# Tuning a nanobody against a Microviridae nonstructural protein

The surface this nanobody covers is mostly helical, with greasy side chains set among polar and charged ones. It belongs to a nonstructural protein from Microviridae sp., and the sequence may represent just one domain. None of these binders has been made or tested, so every structure and outcome is a computed prediction.

Target: MLKFMYAIYDQATQAWLEPFCQDTDAAAERQFLNVISNVELMRNAPADFDLYVIGTFSTRDGTISAKETVQKVVNGLSLVQAHNQRIAHENAQVGDVSSVQSGSESRDTTL

Starting nanobody: EVQLVESGGGVVQPGGSLRLSCVASRISFNLLAMAWYRQTPGNQRDWLATILILDETIYADSVKGRFTVSRDNAKNTVYLQMNSLRPEDTALYYCRDLDSGYWGQGTLVTVSS

Modelled complex:
Amino acid sequence: MLKFMYAIYDQATQAWLEPFCQDTDAAAERQFLNVISNVELMRNAPADFDLYVIGTFSTRDGTISAKETVQKVVNGLSLVQAHNQRIAHENAQVGDVSSVQSGSESRDTTL
Amino acid sequence: EVQLVESGGGVVQPGGSLRLSCVASRISFNLLAMAWYRQTPGNQRDWLATILILDETIYADSVKGRFTVSRDNAKNTVYLQMNSLRPEDTALYYCRDLDSGYWGQGTLVTVSS
Repeated sequence: MLKFMYAIYDQATQAWLEPFCQDTDAAAERQFLNVISNVELMRNAPADFDLYVIGTFSTRDGTISAKETVQKVVNGLSLVQAHNQRIAHENAQVGDVSSVQSGSESRDTTL
Repeated sequence: EVQLVESGGGVVQPGGSLRLSCVASRISFNLLAMAWYRQTPGNQRDWLATILILDETIYADSVKGRFTVSRDNAKNTVYLQMNSLRPEDTALYYCRDLDSGYWGQGTLVTVSS
């Protein structure tokens, strides 16, 4: 099967970080968010980093096929902002028994 | 999968302080957004504070200025610093991973003279 190859581009140094494989853009974005939150340089300047899809890797025969033109998936700051806005919206719904927003019940998975 | 364990609860006098910890195990991408809640018997869980990616924080009005959420990503730990505690802060305190929806087991805080 094919896996997609991704790499993070550092605009400030004009250099690429080591590539990684994921099955989807969504999975790659999650990995990118994790890297941003744990690497000090990216935490301080997430707008300087872009996620690109750069090719494919075949698990059948081990071949790598580079994209003729690498394609930007998302900017680091844009991705963080989208994630935080979504979570803040969902949090207001969950904790909303004492506010003017909807009274949605919290999910309870204890025990 | 995430496993969350709260600690640091106990008995404290009014006006006192406590620091709660929430340690995540089975490390994954899950410590991106975390929240603290509390629950008194017979009531729903009340949201208290949220910490987001890049440490953006949001507080419920009832605890703003008294409680502070923070984290240490190297330790996979989220903290709740509780100052100027009042008897009405007595509750079972929970952390929650907002990306997965999983809850911790809770740690009891009792504020009494």

Residues are numbered sequentially along each chain, without an antibody numbering scheme. At the start, the binder's CDR1 loop lies against target Arg30, Leu33 and Asn34. CDR2 covers target Arg43, Val80, His83, Asn84 and Ile87, while CDR3 and nearby framework residues reach along the helix to target Asn91 and Val94.

Each design mutates the reference, meaning the best binder so far, and is compared with it. All mutations are in the binder.

## Arg96→Leu

Q: Is the Arg96→Leu design predicted to bind more or less tightly than the reference?

A: About equally, so the reference stays. In CDR3, Arg96 rests against target Val94, whereas the shorter leucine only grazes target Thr109. Binder Tyr37 loses its hold on target Asn91 and Val94, but binder Ile58 reaches target Ala88 and binder Asp99 forms a salt bridge with target Arg86. These changes may cancel out.

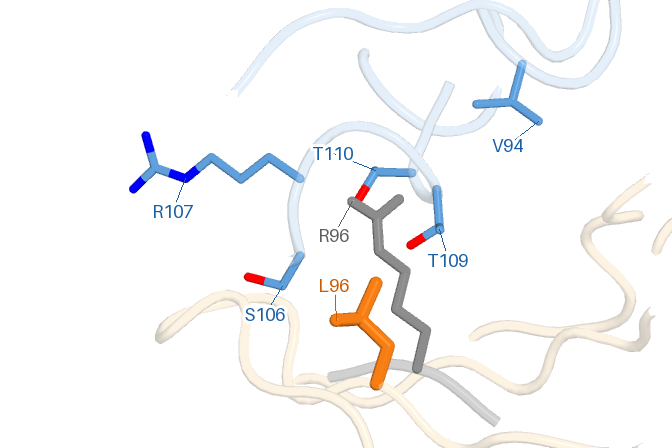
Arg96→Leu near target Val94 and Thr109, with the old side chain in gray, the new one in orange and target residues in blue. Only one of the repeated predictions is pictured each time, with dashes for its possible hydrogen bonds; only those that persist from model to model count as bonds in the text.

## Leu52→Ile + Gly101→Val

Q: Is Leu52→Ile + Gly101→Val bad news for predicted binding?

A: Yes, very bad news. Leu52 in CDR2 lies on target Asn84 and Ile87, while Gly101 in CDR3 has no lasting contact. The mutant cannot be placed reliably on the target. Both new side chains branch next to the backbone and could strain their loops, so either might be responsible.

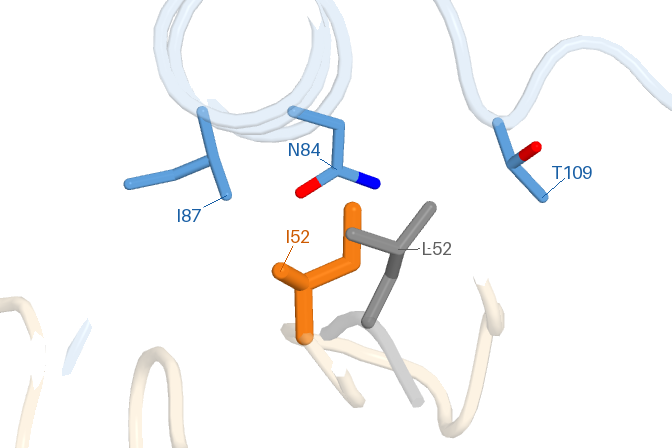
Leu52→Ile with target Asn84 and Ile87.

## Ile53→Asn + Leu54→Glu

Q: Is the Ile53→Asn + Leu54→Glu design expected to be a poorer binder?

A: Yes, far poorer. In CDR2, Ile53 nestles against target Leu33, Val80 and His83, and its backbone hydrogen-bonds to target Asn84. Leu54 covers target Arg43 and Val80. No dependable binding arrangement emerges for the polar pair. Glutamate might seem a good partner for Arg43, but losing the greasy cover over this patch probably costs more.

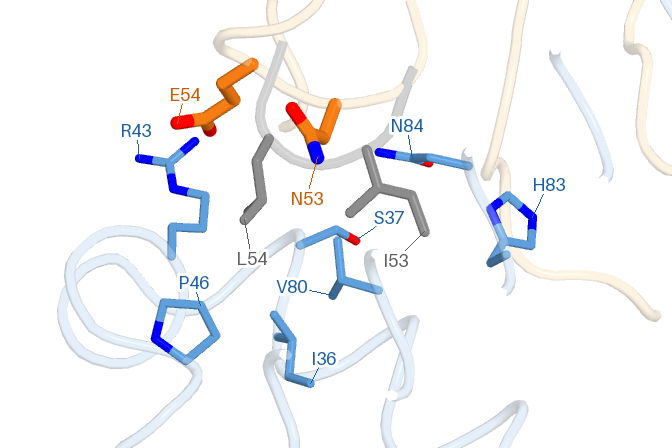
Ile53→Asn + Leu54→Glu laid onto the reference pose, near target Arg43, Val80, His83 and Asn84.

## Asn30→Ser + Leu52→Val

Q: Does Asn30→Ser + Leu52→Val tighten or loosen modelled binding?

A: It loosens it. Neither residue at CDR1 position 30 holds on to the target. Val52 still meets target Asn84 and Ile87, but the binder shifts, Ile53 trades target His83 for Ser37, and binder Tyr37 and Trp47 lose contacts with target Asn91. Valine may be too short here, though its effect is not isolated.

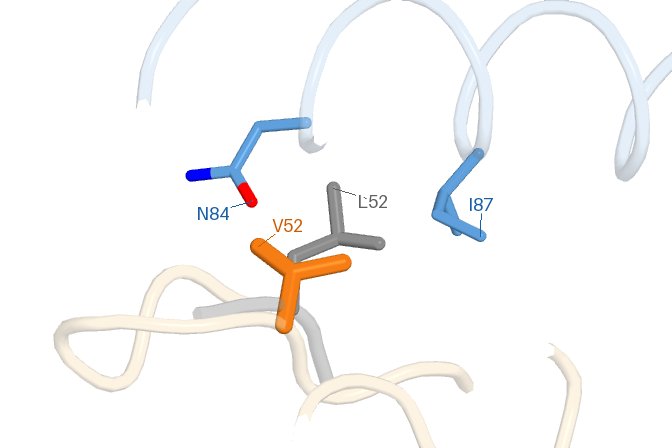
Leu52→Val with target Asn84 and Ile87.

## Leu32→Tyr

Q: Should we expect Leu32→Tyr to hurt binding?

A: Yes, predicted binding weakens. Leu32 in CDR1 sits on target Leu33 and Asn34. Tyrosine keeps these contacts, reaches target His83 and hydrogen-bonds to the target backbone at Arg30 and Asn34. Yet the binder moves, and its Tyr37 and Trp47 again lose contacts with target Asn91. The larger ring seems to make local gains at the expense of the overall fit.

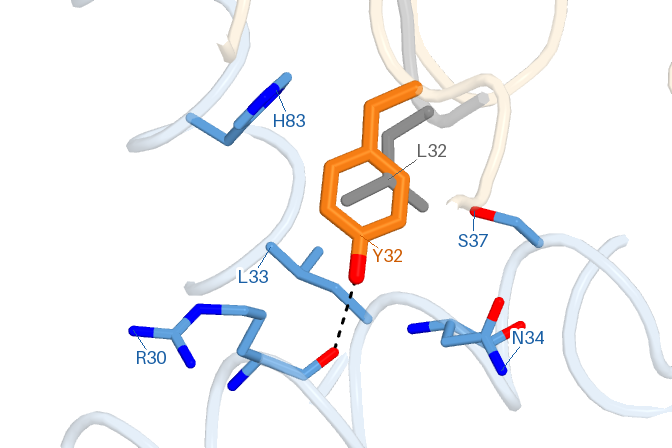
Leu32→Tyr with target Arg30, Leu33, Asn34 and His83.

## Ala35→Val + Ile53→Leu

Q: Is Ala35→Val + Ile53→Leu predicted to make a poorer binder?

A: Yes, a poorer one. Ala35 in CDR1 just brushes target Asn91, and valine makes no stable contact. Leu53 keeps target Leu33, Val80 and the backbone bond to Asn84, but swaps His83 for Ser37. As the binder shifts, its Tyr37 loses target Asn91 and Val94, and its Asp99 loses a hydrogen bond to target His83. Either mutation could be disturbing the fit.

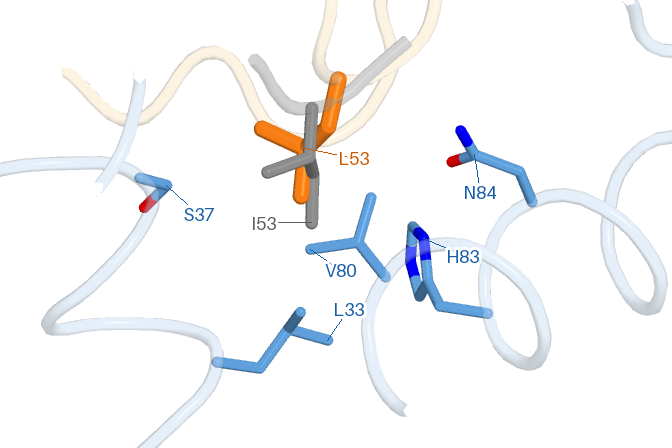
Ile53→Leu with target Leu33, Ser37, Val80 and His83.

## Ile53→Phe + Arg96→Tyr

Q: Would the Ile53→Phe + Arg96→Tyr design be modelled as binding more or less tightly?

A: Much less tightly. Aromatic rings replace the residues facing the target's Leu33 and Val80 patch and its Val94, and the complex has no convincing arrangement. Since position 96 has already tolerated leucine, crowding at position 53 is the likelier cause, but tyrosine may contribute.

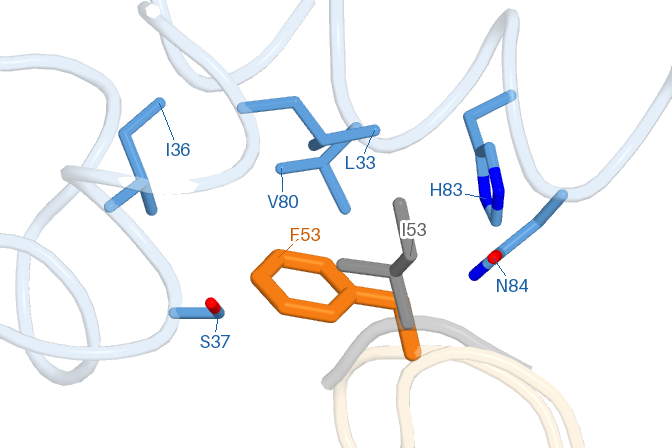
Ile53→Phe with target Leu33, Val80, His83 and Asn84.

## Gly101→Asp

Q: Is Gly101→Asp bad news for computed binding?

A: It is neither good nor bad, and the reference stays. Like glycine, aspartate finds no steady partner on the target. The binder shifts and its Tyr37 leaves target Val94, at no evident cost. Position 101 can apparently accept at least a small charged side chain.

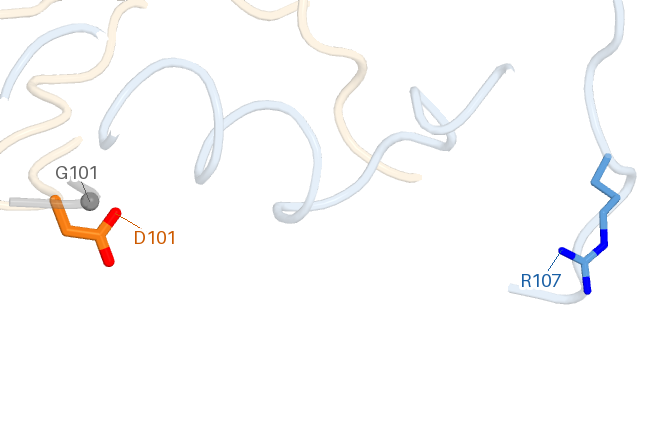
Gly101→Asp with target Arg107.

## Phe29→Met + Ile53→His

Q: Is the Phe29→Met + Ile53→His design expected to bind more poorly?

A: Yes, much more poorly. Phe29 in CDR1 leans on target Arg30 and Asn34, and Ile53 fills the greasy patch around target Leu33 and Val80. With both replaced, the binder's position becomes uncertain. A polar histidine ring plausibly suits that patch badly, although methionine may share the blame.

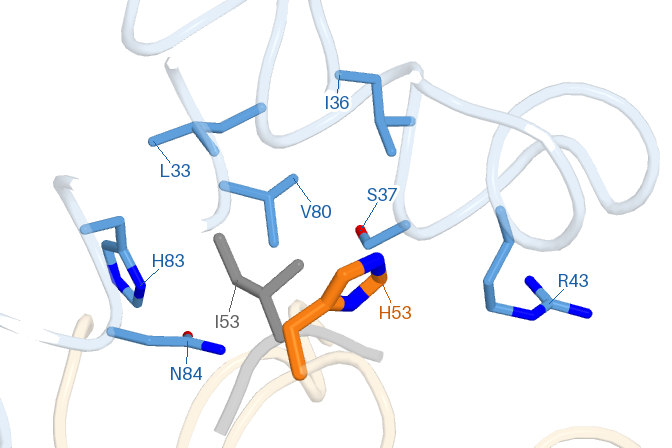
Ile53→His with target Leu33, Val80, His83 and Asn84.

## Arg96→Pro + Tyr102→Phe

Q: Does Arg96→Pro + Tyr102→Phe raise or lower predicted affinity?

A: It lowers it. Proline gives up the contact with target Val94, and neither ring at CDR3 position 102 engages the target. Binder Leu98 also leaves target Ile87, while binder Asp99 and Tyr37 lose hydrogen bonds to target His83 and Asn91. Proline at the base of CDR3 may distort the loop.

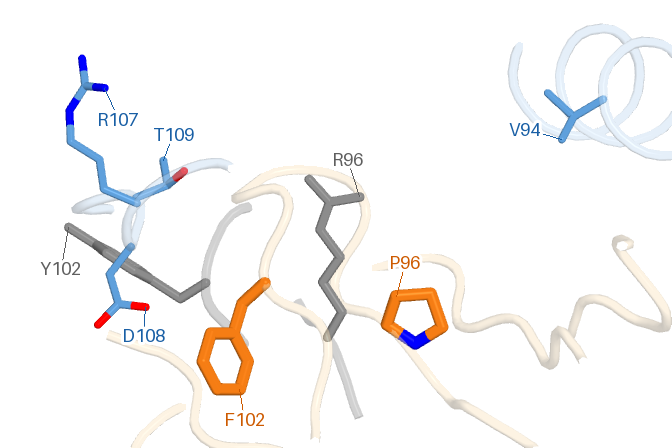
Arg96→Pro + Tyr102→Phe with target Val94, Arg107, Asp108 and Thr109.

## Phe29→Ser + Leu52→Asn

Q: Does Phe29→Ser + Leu52→Asn spell trouble for modelled binding?

A: Yes, serious trouble. Small polar residues replace the ring against target Arg30 and Asn34 and the leucine against target Asn84 and Ile87. No trustworthy complex results. Losing hydrophobic surface in both loops is a likely reason.

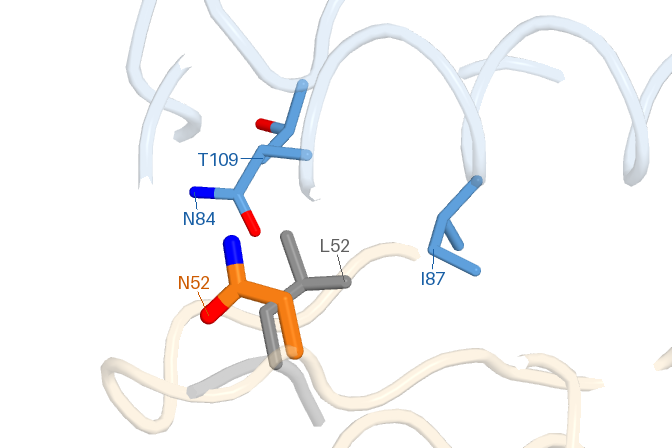
Leu52→Asn with target Asn84 and Ile87.

## Asn30→Ile + Leu52→Met

Q: Is the Asn30→Ile + Leu52→Met design predicted to be a poorer binder?

A: No, it is a better one and becomes the reference. Where Asn30 had no steady partner, isoleucine lies against target Asn34 and Asn38. Met52 keeps target Asn84 and Ile87. The binder resettles, with its Glu56 hydrogen-bonding to target Asn84 and its Ile58 meeting target Ala88, although Tyr37 loses its bond to target Asn91. New CDR1 packing and methionine's flexibility could both help.

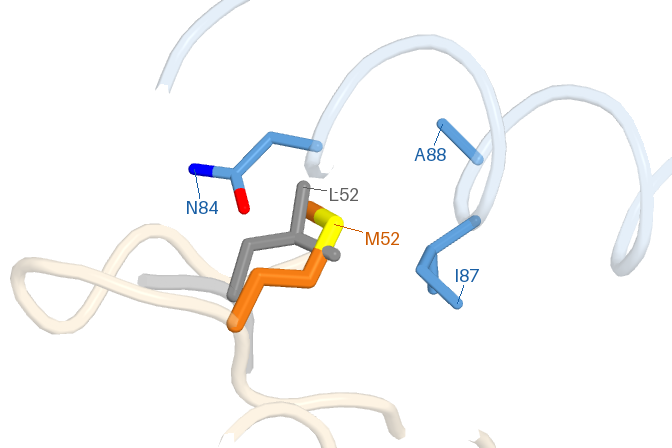
Leu52→Met with target Asn84, Ile87 and Ala88.

## Glu56→Lys + Leu98→Val

Q: Is the Glu56→Lys + Leu98→Val design expected to bind more or less tightly than this reference?

A: Less tightly. In CDR2, Glu56 hydrogen-bonds to target Asn84, which lysine hardly reaches. In CDR3, Val98 retains leucine's contact with target Ile87. The binder shifts, and its Asp55 loses a salt bridge with target Arg43. The charge reversal may explain the decline, but valine cannot be ruled out.

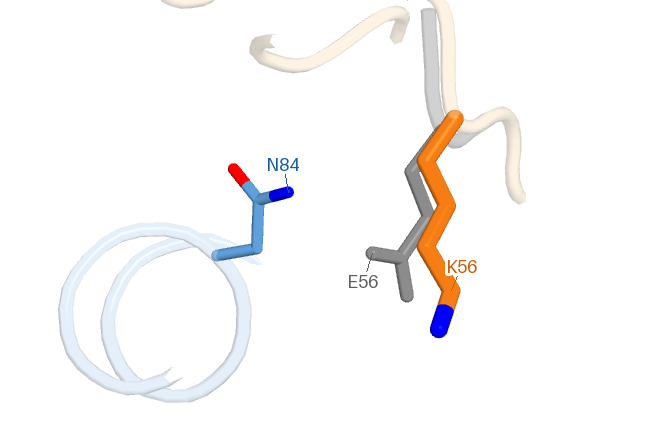
Glu56→Lys with target Asn84.

## Phe29→Trp

Q: Is Phe29→Trp bad news for predicted affinity?

A: It makes little difference, so phenylalanine stays. Phe29 now touches only target Arg30, and tryptophan makes no lasting contact. This suggests that the Arg30 contact contributes little in this reference.

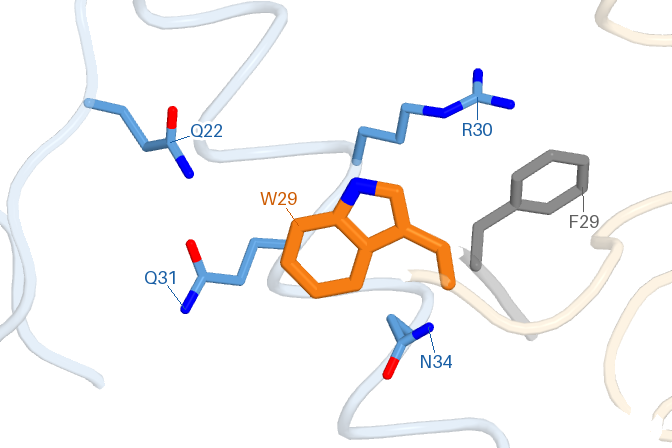
Phe29→Trp with target Arg30, Gln31 and Asn34.

## Ile53→Val

Q: Is the Ile53→Val design modelled as a poorer binder?

A: No, it is better and becomes the reference. Valine keeps target Leu33 and Val80 and the backbone bond to Asn84, giving up His83 as the binder shifts. No added contact explains the gain. Being shorter but still greasy, valine may simply sit more comfortably in a tight space.

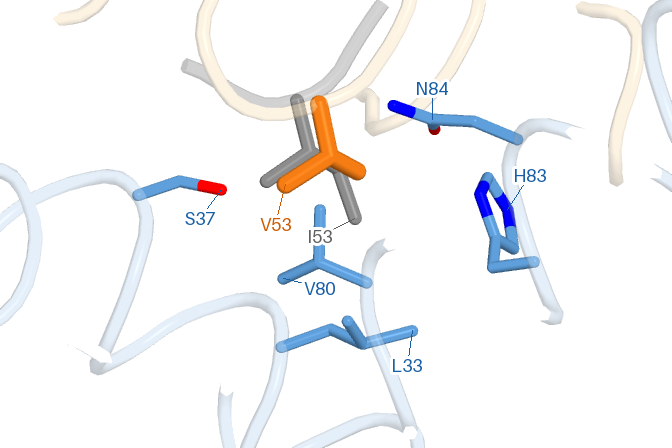
Ile53→Val with target Leu33, Val80, His83 and Asn84.

## Leu98→Pro + Tyr102→Leu

Q: Does Leu98→Pro + Tyr102→Leu strengthen or weaken predicted binding?

A: It strengthens it, and both mutations enter the reference. Pro98 keeps the contact with target Ile87, while Leu102, like tyrosine, has no steady partner. Binder Arg96 and Trp103 settle onto target Val94, and Asp99 moves its packing from target Arg30 to His83. Binder Ile30 leaves target Asn38, and binder Ala33 leaves target Ile87. Proline may stiffen CDR3 in a useful shape, but neither mutation is tested alone.

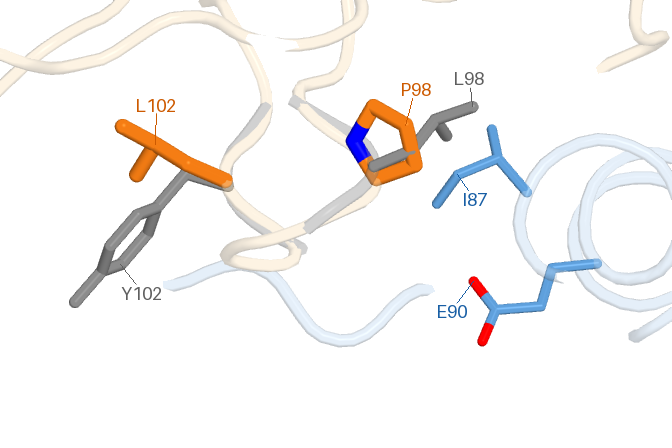
Leu98→Pro + Tyr102→Leu with target Ile87 and Glu90, the old binder laid onto the new pose.

## Val53→Thr + Leu54→Asn

Q: Should we expect Val53→Thr + Leu54→Asn to harm binding?

A: Yes, predicted binding falls sharply. Threonine resembles valine in shape, but it leaves target Leu33, Val80 and Asn84 to hydrogen-bond with Ser37 and Arg43. Asn54 keeps target Val80 and bonds to Asn84, but no longer covers Arg43. Binder Ile30 and Asn73 also lose target Asn34 and Ser37, respectively. The new hydrogen bonds seem a poor substitute for greasy packing.

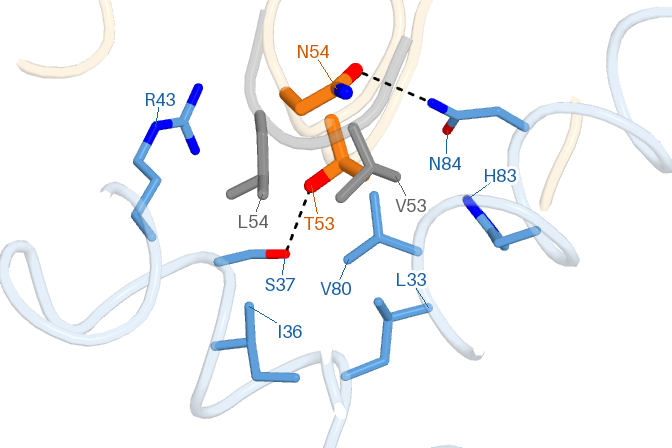
Val53→Thr + Leu54→Asn with target Leu33, Ser37, Arg43, Val80 and Asn84.

## Arg96→Leu

Q: In this reference, is Arg96→Leu predicted to give a poorer binder?

A: No, a roughly equivalent one, so arginine stays. Position 96 and binder Trp103 both leave target Val94, and binder Tyr37 loses a hydrogen bond to the backbone of target Asn91. The contacts do not explain why these losses cost so little.

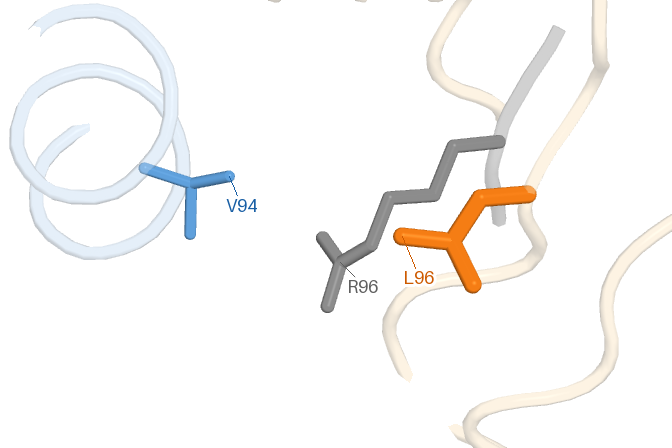
Arg96→Leu with target Val94.

## What this target wants

The best design carries Asn30→Ile + Leu52→Met + Ile53→Val + Leu98→Pro + Tyr102→Leu. It is predicted to bind far better than the starting nanobody, with a confidently modelled interface.

Final nanobody: EVQLVESGGGVVQPGGSLRLSCVASRISFILLAMAWYRQTPGNQRDWLATIMVLDETIYADSVKGRFTVSRDNAKNTVYLQMNSLRPEDTALYYCRDPDSGLWGQGTLVTVSS

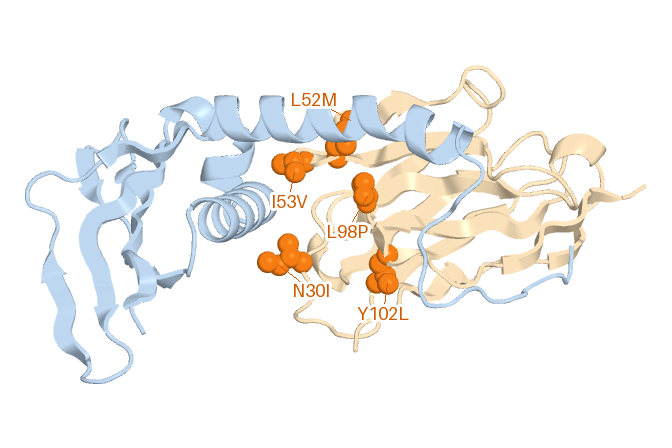
The final complex, with the target in pale blue, the binder in pale orange and the mutated side chains as orange spheres.

The predictions favor a hydrophobic CDR2. Valine at position 53, the only improvement made by a lone mutation, sits on target Leu33 and Val80 with its backbone bonded to Asn84. Beside it, Leu54 covers target Arg43 and Val80, and flexible Met52 lies on target Asn84 and Ile87.

On either side, they favor aliphatic Ile30 and Leu32 against target Asn34, and compact Pro98 on target Ile87. Polar residues complete the interface: binder Glu56 bonds to target Asn84, Asp99 to target His83 and Arg86, and Thr50 and Tyr37 to target Asn91. Positions 29, 96 and 101 each tolerate a substitution without benefiting.

The predictions argue against tyrosine at position 32. From paired mutations, and so less certainly, they also disfavor polar residues at 52 to 54, rings at 53, isoleucine or valine at 52, lysine at 56 and proline at 96. Overall, they favor snug, modestly sized greasy side chains over extra bulk or hydrogen bonds that shift the binder.